How an antibody Fv meets a mixed helical surface on a carrier domain

How do you hold on to a small, helical protein whose surface offers grease, charge and exposed backbone all within a few steps of each other? That is the chemical problem here. The target is a carrier domain-containing protein from Pseudonocardiaceae, and the site combines oily side chains with acids and arginines. A binder must fill the oily parts, satisfy the polar ones, and avoid setting like charges against each other. The binder is an antibody Fv, with a heavy chain (HC) and a light chain (LC). Everything reported below, structures and outcomes alike, was worked out by computation from modelled interfaces; none of it was measured in a laboratory.

Target sequence: MVMPVAASEHQLRQETHALVGAMAPQPTSELTDRTRLVGDLGYDSVRLIELMMALEQMFDLPRVEQDIVDPAGTVGDVVRLVLEINGRPA

Starting Fv, heavy chain then light chain: VH: DVQLVESGGGLVQPGGSRKLSCAASGFDFDDYKMHWVRQAPEMGLEWVAYINPNGKYKYYGDTVKGRFTISRDNPKNTLFLQMTSLRSEDTAMYYCARNDYDDSGTDIGMAYWGQGTSVTVSS VL: NIMLTQSPSSLAVSAGERVTMSCKSTQSLYVPALDKNSLAWYQQKPGQSPKLLIYWASNRYSGVPDRFTGSGSGTDFTLTINSVQPEDLAVYYCHQRYNGRTFGGGTKLEIK

A model of the two together, with the target as the first chain:
């Protein structure tokens, strides 16, 4: 039975980490907020777009402009975006 | 128990304005994304807008963009829809709805709805 | 915008019969990264507000009876009611949020 709940900061962080790791072209066993999407995980521009679409669907986020997805960005930057849009402190 | 109660509907002239309210109780209102959805008489459903839990991010359907504003007063557990430049096609029952997530954090959609408030745009 | 076309627009069946209704999308609702389809089903009984039945194409919401089954993927989706009960009299709407947020036109189910 699914228990409908509000998404907590902890849940949002955990699920974001899981998704980013699962989609990484170059997976790593140690994914942290400092891990870089492009430099460490091998994301390219197409994969970044796919990640943003998946996040939008998973968390029902509003469509956001691509300029907020920084090629130098980290997993922590993605977590902060998800938390901010869901109204949670970073 | 989760309860959502819409109010503020009524008759309004074309070009007029109206502000709808949705009073929430039985849950921690500021933890939830909220929606407005409308249904014209004898017609289907149309999604209108949503607002994130802290009120900073808002998104609108194409037919109302630029004319309607969603907002929330979290201390008062109240959701609002400010409607302006009203047209006859805005005549509908307006529902507020709470958006839920499952226990893994995945969106499940509009799980709880109010009873609606009716807006009629007519001369 | 993604359009959802539901068929039939209405139907009438006897209690105990199996019912299927269709929702077709103008583009795929499949999200490869999640291996899920971004489609939901809502039920609206006469005089009531809508209620969530099915989310992510095939997951029953809490309290929804086992007789309701959502299936399909991509552009073609089906809601099935295995043994229709008198209380299932309603209009059924599909809803997508893959791009934008739209509802289908609804399928009205009547019980003979």
């Amino acid at each position: 039975m699914v228990m409908p709940v509000a998404a907590s900061e902890h849940q949002l962080r955990q699920e974001t980490h899981a998704l980013v790791g699962a989609m990484a072209p170059q997976p790593t066993s140690e994914l942290t907020d400092r891990t870089r999407l492009v430099g460490d995980l091998g994301y390219d521009s197409v994969r970044l777009i796919e990640l943003m679409m998946a996040l939008e669907q998973m968390f029902d986020l509003p469509r956001v402009e691509q300029d907020i997805v920084d090629p130098a960005g980290t997993v922590g930057d993605v977590v902060r975006l998800v938390l901010e849009i869901n109204g949670r402190p970073a | 128990d989760v309860q959502l109660v819409e109010s503020g509907g009524g008759l309004v002239q074309p070009g007029g304005s109206r502000k709808l309210s949705c009073a929430a109780s039985g849950f921690d209102f500021d933890d939830y994304k909220m929606h407005w959805v409308r249904q014209a008489p004898e017609m289907g459903l149309e999604w209108v807008a949503y607002i994130n839990p802290n009120g900073k991010y808002k998104y609108y359907g194409d037919t109302v963009k630029g004319r309607f504003t969603i907002s929330r007063d979290n201390p008062k557990n109240t959701l609002f829809l400010q409607m302006t430049s009203l047209r006859s096609e805005d005549t509908a029952m307006y529902y507020c709805a709470r958006n839920d997530y499952d226990d893994s954090g995945t969106d499940i959609g509009m799980a709880y709805w109010g009873q609606g408030t009716s807006v009629t745009v007519s001369s | 915008n993604i359009m959802l076309t539901q068929s039939p627009s209405s139907l009438a069946v006897s209690a105990g019969e199996r019912v299927t209704m269709s929702c077709k999308s103008t583009q795929s609702l499949y999200v490869p990264a999640l291996d899920k389809n971004s489609l939901a089903w809502y039920q609206q009984k006469p005089g009531q507000s809508p209620k969530l039945l099915i989310y992510w194409a095939s997951n029953r919401y809490s309290g929804v009876p086992d007789r309701f089954t959502g299936s399909g993927s991509g552009t073609d989706f089906t809601l099935t009611i295995n043994s229709v009960q008198p209380e299932d009299l309603a209009v059924y709407y599909c809803h997508q949020r893959y791009n934008g947020r739209t509802f289908g036109g609804g399928t009205k189910l009547e019980i003979k």

Residues are numbered sequentially along each chain as shown, not by an antibody scheme. Binder residues carry the label HC or LC; a residue without one belongs to the target. Each variant is built on the current lead, which at first is the starting Fv.

What if we put glutamate in place of HC Tyr101? This tyrosine sits in the third heavy-chain loop, in the middle of the interface. It pairs backbone to backbone with Val5, packs against Ala7 and Phe59, and its side chain hydrogen-bonds to the backbone of Phe59 and to Asn86. The swap gives up a large aromatic ring for a shorter, negatively charged side chain.

Result: the variant is expected to be a much stronger binder, and it becomes the current lead. Yet Glu101 itself makes only light contact, with Ala6, Ala7, Asn86 and Arg88. Around it, HC Lys33 now hydrogen-bonds to Asn86 and HC Asn99 to Asp60, while HC Asp31 loses its salt bridge with Arg88. The direct contacts do not account for so large a gain; a plausible inference is that a negative charge suits the neighborhood of the positive Arg88.

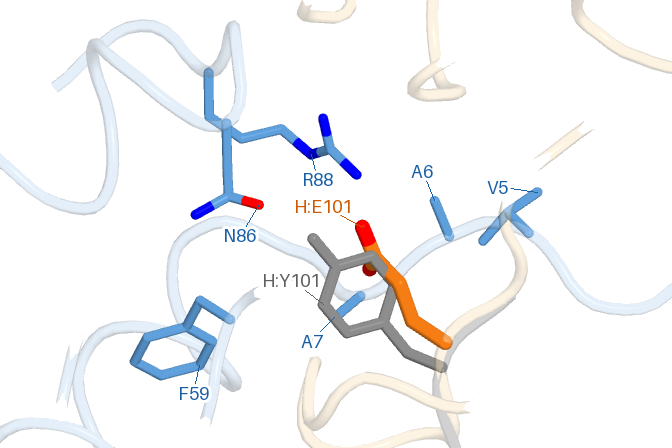
Glutamate in place of HC Tyr101, with the old side chain gray, the new one orange, and target residues Val5, Ala6, Ala7, Phe59, Asn86 and Arg88 blue. The close-ups each come from a single predicted structure, whose polar contacts are dashed; a bond that most other predictions lack is treated as absent in the text.

Now three swaps at once in the first two heavy-chain loops: alanine in place of HC Lys33, isoleucine in place of HC Pro53, and aspartate in place of HC Asn54. Lys33 hydrogen-bonds through its side chain to the backbone of Phe59 and to Asn86. Pro53 packs on Asn86, and Asn54 on Gly87. Can this edge of the site do without the lysine while its neighbors change too?

Result: this variant is expected to be a far weaker binder, so the current lead stays. The model finds no pose it can trust, which leaves no new contacts to read. Alanine cannot make the lysine's hydrogen bonds, and that may contribute, but the three swaps came together and the blame cannot be divided.

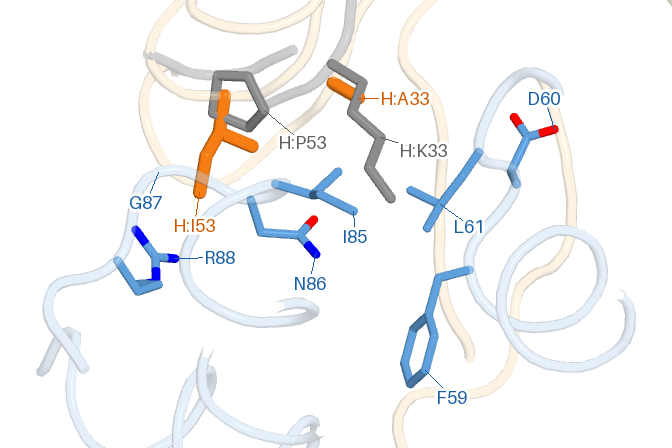
Alanine in place of HC Lys33 and isoleucine in place of HC Pro53, near target residues Phe59, Asp60, Asn86, Gly87 and Arg88.

Turn to the light chain. LC Leu34, in its first loop, packs on Gln57 and Met58. What does proline in place of LC Leu34 do, given that proline is also nonpolar but much more rigid?

Result: a much weaker binder is expected, and the lead is unchanged. Pro34 keeps its contact with Met58 but loses the one with Gln57. Several contacts appear elsewhere, including a salt bridge between HC Glu101 and Arg88, and they do not rescue the variant. The likely reason is that proline is smaller than leucine and restricts the loop that carries it.

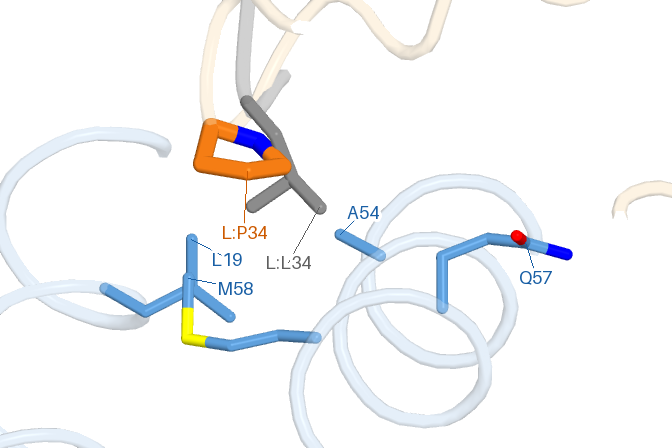
Proline in place of LC Leu34, beside target residues Leu19, Ala54, Gln57 and Met58.

Next, consider tyrosine in place of HC Asp31. In the current lead this aspartate, in the first heavy-chain loop, packs only on Ala6. Does a large aromatic side chain do more here than a small acid?

Result: the variant is expected to bind about as strongly as the current lead, which is kept. Tyr31 packs on Ala6, just as the aspartate did, and HC Tyr57 picks up a hydrogen bond to Glu84. With the contact at position 31 essentially unchanged, a level outcome is unsurprising.

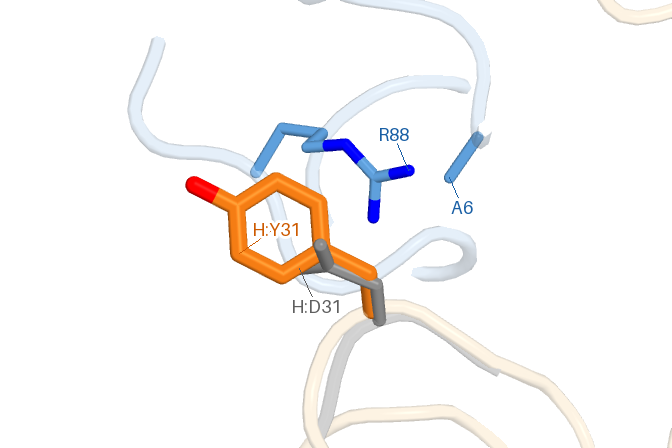
Tyrosine in place of HC Asp31, with target residues Ala6 and Arg88.

Suppose the same swap has a partner: tyrosine in place of HC Asp31 together with isoleucine in place of HC Thr106. Asp31 still packs on Ala6 at the start, and Thr106, in the third heavy-chain loop, packs on Met58. Does the pair behave differently from the tyrosine alone?

Result: yes, it is expected to be a stronger binder, and both swaps are carried into the new current lead. Tyr31 now hydrogen-bonds through its backbone to Arg88 and packs on Pro89. Ile106 stays on Met58, HC Glu101 forms a salt bridge with Arg88, and HC Asn54 pairs with Gly87 backbone to backbone. Since the tyrosine alone made no difference, the gain seems to need Ile106, perhaps because its greasier side chain suits Met58 better than threonine does.

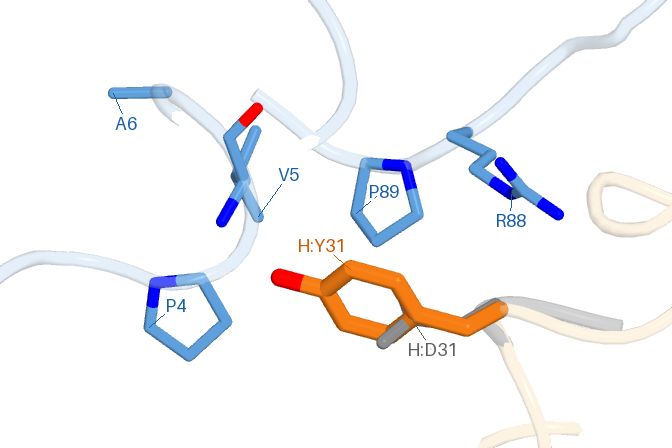
Tyrosine in place of HC Asp31, made alongside the swap at HC Thr106, with target residues Ala6, Arg88 and Pro89.

Here are three more swaps together: isoleucine in place of HC Asn52, asparagine in place of HC Tyr57, and leucine in place of LC Arg97. The side chain of Asn52 hydrogen-bonds to the backbone of Ile85. Tyr57 packs on Pro62 and Ile85. Arg97 hydrogen-bonds to Gln57 through both its backbone and its side chain, packs on Gln57 and Asp60, and forms a salt bridge with Asp60. How much of this can be exchanged?

Result: the lead holds, because this variant is expected to be a far weaker binder. Again no reliable pose emerges, so its contacts cannot be described. Leucine has no charge with which to answer Asp60, and isoleucine cannot replace asparagine's side-chain hydrogen bond; either loss could matter, but the combination does not say which does.

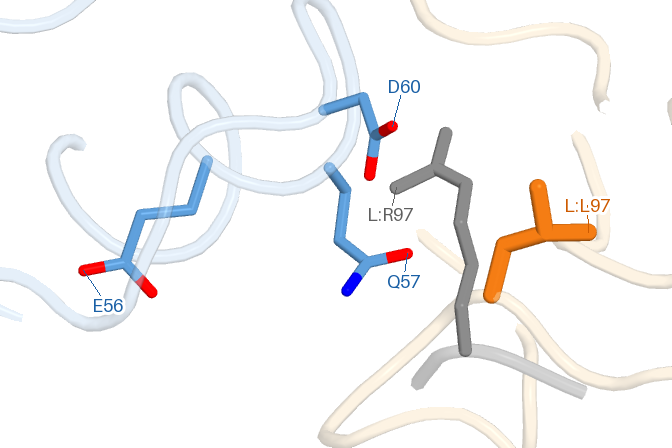
Leucine in place of LC Arg97, laid onto the earlier design's pose, near target residues Glu56, Gln57 and Asp60.

What about a very small change, glycine in place of LC Ala33? The alanine's methyl group, in the first light-chain loop, packs on Met23.

Result: no real difference in binding is expected, and the current lead remains. Gly33 keeps only a faint contact with Leu19 and Met23. So little side chain is removed that a small effect makes sense.

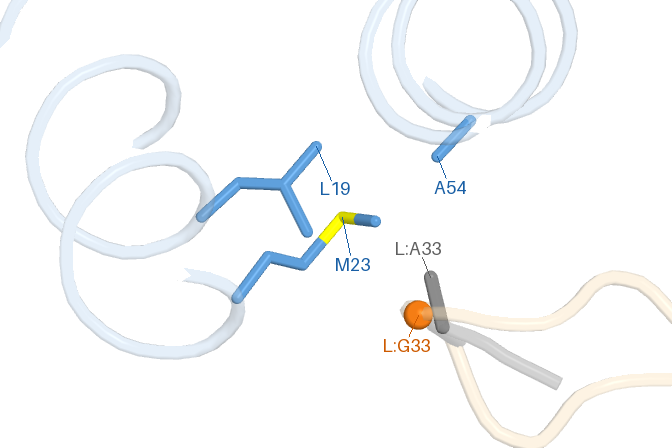
Glycine in place of LC Ala33, with target residues Leu19, Met23 and Ala54.

Three loops change in the next variant: aspartate in place of HC Asn54, phenylalanine in place of HC Asp107, and leucine in place of LC Tyr98. Asn54 pairs backbone to backbone with Gly87 and packs on it. Asp107 pairs the same way with Met58 and packs on Asp60, a neighbor of its own negative charge. Tyr98 hydrogen-bonds to Gln57 through its backbone. What happens when one acid is added and another is removed?

Result: a stronger binder is expected, and all three swaps enter the new current lead. Asp54 keeps both contacts with Gly87. Phe107 keeps its backbone pairing with Met58 and its packing on Asp60, now without the like charge. Leu98 packs on Gln57, although the backbone hydrogen bond is no longer seen. Relief of the repulsion at Asp60 is a reasonable inference, but the credit belongs to the trio.

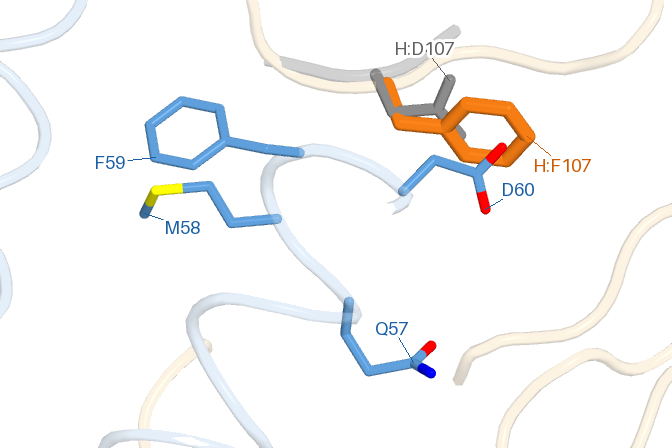
Phenylalanine in place of HC Asp107, near target residues Gln57, Met58, Phe59 and Asp60.

Can the aromatic groups at the edges be traded away? Take glutamate in place of HC Tyr31, leucine in place of HC Ile106, and leucine in place of LC Trp56. Tyr31 hydrogen-bonds to Arg88 through its backbone and packs on Arg88 and Pro89. Ile106 packs on Met58, and Trp56 on Gln57.

Result: the variant is expected to be a weaker binder, so nothing is carried forward. Glu31 keeps the backbone hydrogen bond to Arg88, but packs on Ala6 instead of Arg88 and Pro89. Leu106 still meets Met58, while Leu56 has no lasting contact with the target. The loss of aromatic surface at two positions is a likely cause, though the swaps cannot be separated.

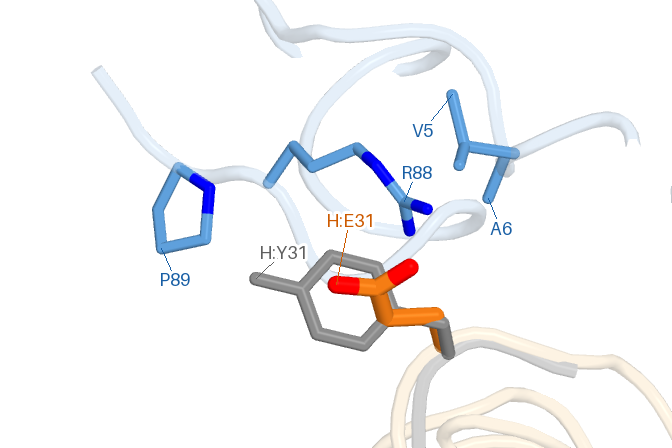
Glutamate in place of HC Tyr31, with target residues Ala6, Arg88 and Pro89.

Now test some small polar residues: histidine in place of HC Asn99, lysine in place of HC Ser104, and leucine in place of LC Ser38. Asn99 hydrogen-bonds to Asp60, Ser104 packs on Glu15, and Ser38 hydrogen-bonds to Gln57. Might larger side chains serve better?

Result: they are expected to make a much weaker binder, and the current lead stands. His99 packs on Asp60 without the hydrogen bond, Lys104 packs on Glu15 with no salt bridge seen, and Leu38 only grazes Gln57. Two polar links are gone, and leucine's side chain has no means of restoring one; that is the likeliest contribution, shared among three swaps.

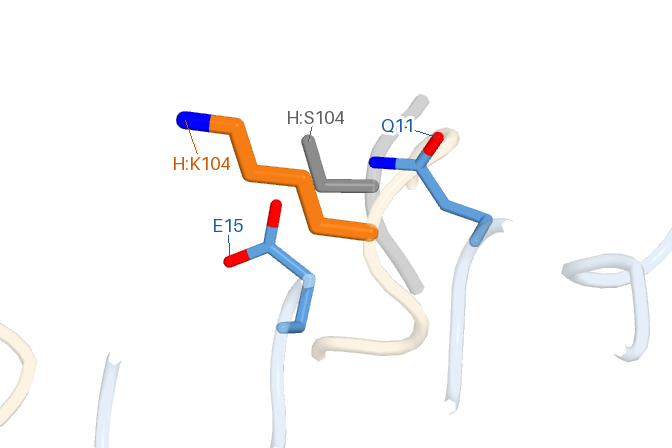
Lysine in place of HC Ser104, beside target residues Gln11 and Glu15.

How does the site respond to more aromatic bulk? This variant has phenylalanine in place of HC Tyr31, phenylalanine in place of HC Pro53, and tryptophan in place of LC Leu34. Tyr31 holds Arg88 and Pro89 as before. Pro53 packs on Asn86 and Arg88, and Leu34 now reaches Leu19, Ala54, Gln57 and Met58.

Result: a far weaker binder is expected, and the lead does not change. No dependable pose is found, so there are no new contacts to compare. Two of the swaps add considerable size, and crowding is a fair suspicion, but not one this combination can pin to a position.

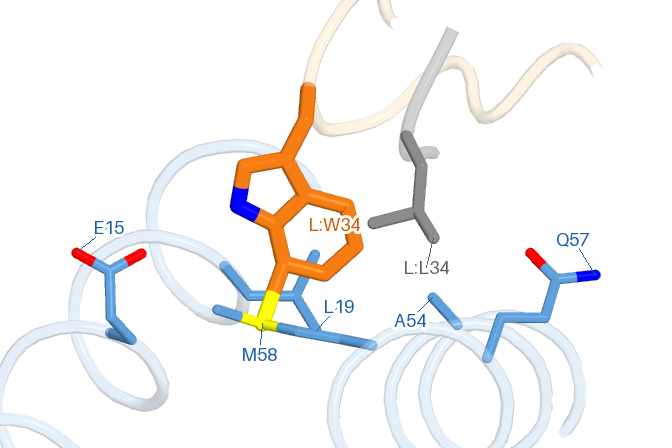
Tryptophan in place of LC Leu34, among target residues Leu19, Ala54, Gln57 and Met58.

Does every tyrosine matter? Consider serine in place of HC Tyr59, in the second heavy-chain loop. In the current lead this tyrosine has only a faint contact with Arg63.

Result: binding is expected to be about the same, and the current lead is retained. Ser59 has an equally faint contact with Pro62. A side chain that touches so little probably has little to lose.

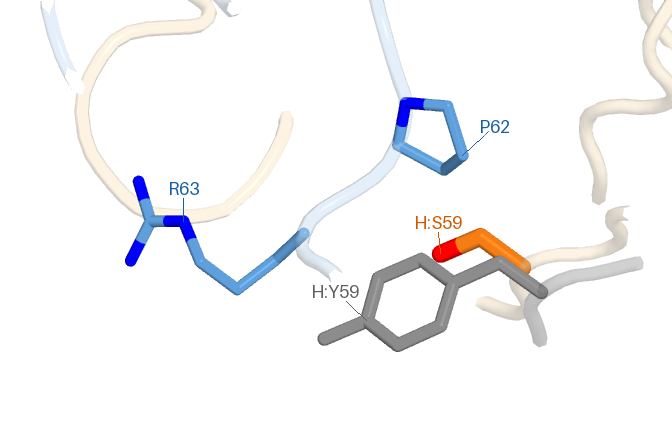
Serine in place of HC Tyr59, with target residues Pro62 and Arg63.

Is it enough for position 107 to be greasy, or does the ring count? Leucine in place of HC Phe107 asks exactly that. Phe107 pairs with Met58 through the backbone and packs on Asp60.

Result: the variant is expected to be a weaker binder, and Phe107 stays in the lead. Leu107 shows the same two contacts, so the contacts do not explain the drop. What leucine lacks is the flat aromatic ring, and that may be the difference.

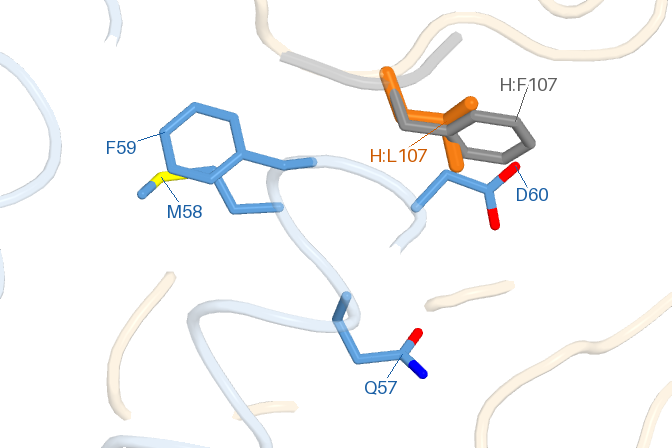
Leucine in place of HC Phe107, near target residues Gln57, Met58, Phe59 and Asp60.

Return to the light-chain leucine with a polar ring: histidine in place of LC Leu34. The leucine packs on Leu19, Ala54, Gln57 and Met58.

Result: this too is expected to be a weaker binder, and the lead is kept. His34 still packs on Leu19, Ala54 and Met58 and gains a side-chain hydrogen bond to the backbone of Ala54, but it loses Gln57. Farther away, HC Tyr31 no longer packs on Pro89. A polar side chain is probably a poorer match than leucine for such largely oily surroundings.

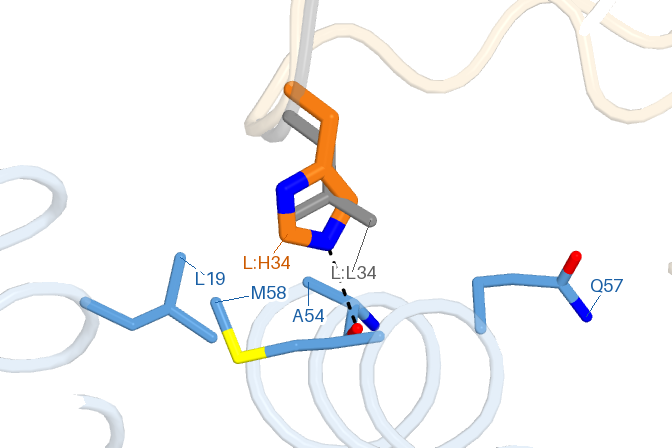
Histidine in place of LC Leu34, with target residues Leu19, Ala54, Gln57 and Met58.

Finally for this round of questions, combine aspartate in place of HC Tyr31, glutamine in place of HC Phe107, and glycine in place of LC Ala33. Tyr31 holds Arg88 and Pro89, Phe107 holds Met58 and Asp60, and Ala33 packs on Met23. Do polar side chains serve as well at the two heavy-chain positions?

Result: a weaker binder is expected, so the current lead remains. Asp31 keeps its backbone hydrogen bond to Arg88 but packs on Ala6 instead of Arg88 and Pro89. Gln107 keeps the backbone pairing and packs on Met58 and Asp60, and Gly33 touches Leu19 and Met23 only faintly. Glycine at 33 made no difference when tried alone in an earlier lead, so suspicion falls on losing the two aromatic side chains, without settling which matters more.

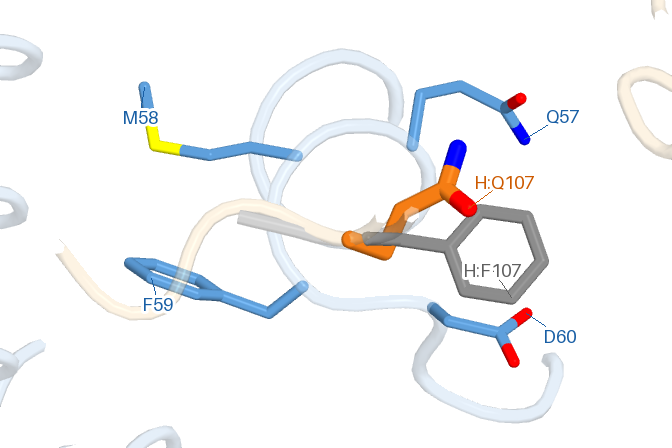
Glutamine in place of HC Phe107, beside target residues Gln57, Met58, Phe59 and Asp60.

The best design overall is therefore the lead that gained HC Asp54, HC Phe107 and LC Leu98, on top of HC Glu101, HC Tyr31 and HC Ile106. It is expected to be a much stronger binder than the starting Fv.

Best design, heavy chain then light chain: VH: DVQLVESGGGLVQPGGSRKLSCAASGFDFDYYKMHWVRQAPEMGLEWVAYINPDGKYKYYGDTVKGRFTISRDNPKNTLFLQMTSLRSEDTAMYYCARNDEDDSGIFIGMAYWGQGTSVTVSS VL: NIMLTQSPSSLAVSAGERVTMSCKSTQSLYVPALDKNSLAWYQQKPGQSPKLLIYWASNRYSGVPDRFTGSGSGTDFTLTINSVQPEDLAVYYCHQRLNGRTFGGGTKLEIK

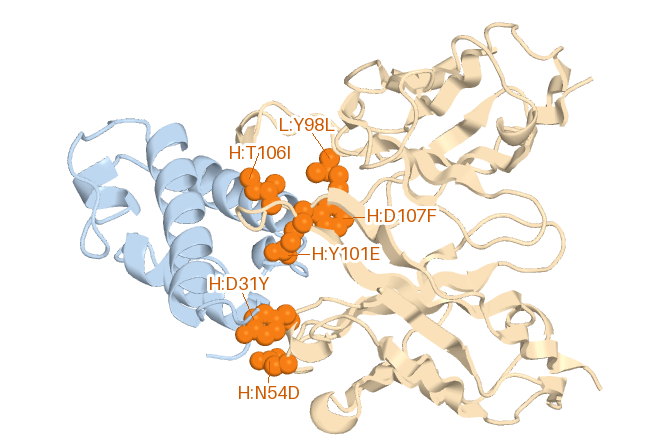
The whole complex of the best design, with the target pale blue, the binder pale orange, and the side chains that differ from the start shown as orange spheres.

What, then, does this target want from a binder? Near Arg88, the predictions favor an acid at HC 101, the clearest single gain, and tyrosine at HC 31, provided Ile106 is present. Acids at HC 31 appear only in weaker combinations once that tyrosine is in place. Beside Met58 and Asp60, they favor phenylalanine at HC 107: leucine alone is worse, and glutamine does no better in company.

On the light-chain side, the predictions favor leucine at LC 34, against Leu19, Ala54, Gln57 and Met58. Proline and histidine each weaken it alone, and tryptophan fails in company. Keeping LC Arg97 opposite Asp60, and the polar side chains at HC 33, HC 52, HC 99 and LC 38, is the cautious choice, since every variant that changed them fared far worse, though always with other swaps. LC Ala33 and HC Tyr59 look tolerant, at least to the small replacements tried. Above all, avoid placing an acid against Asp60, stiffening or adding polarity at LC 34, and judging a swap by its contact list alone.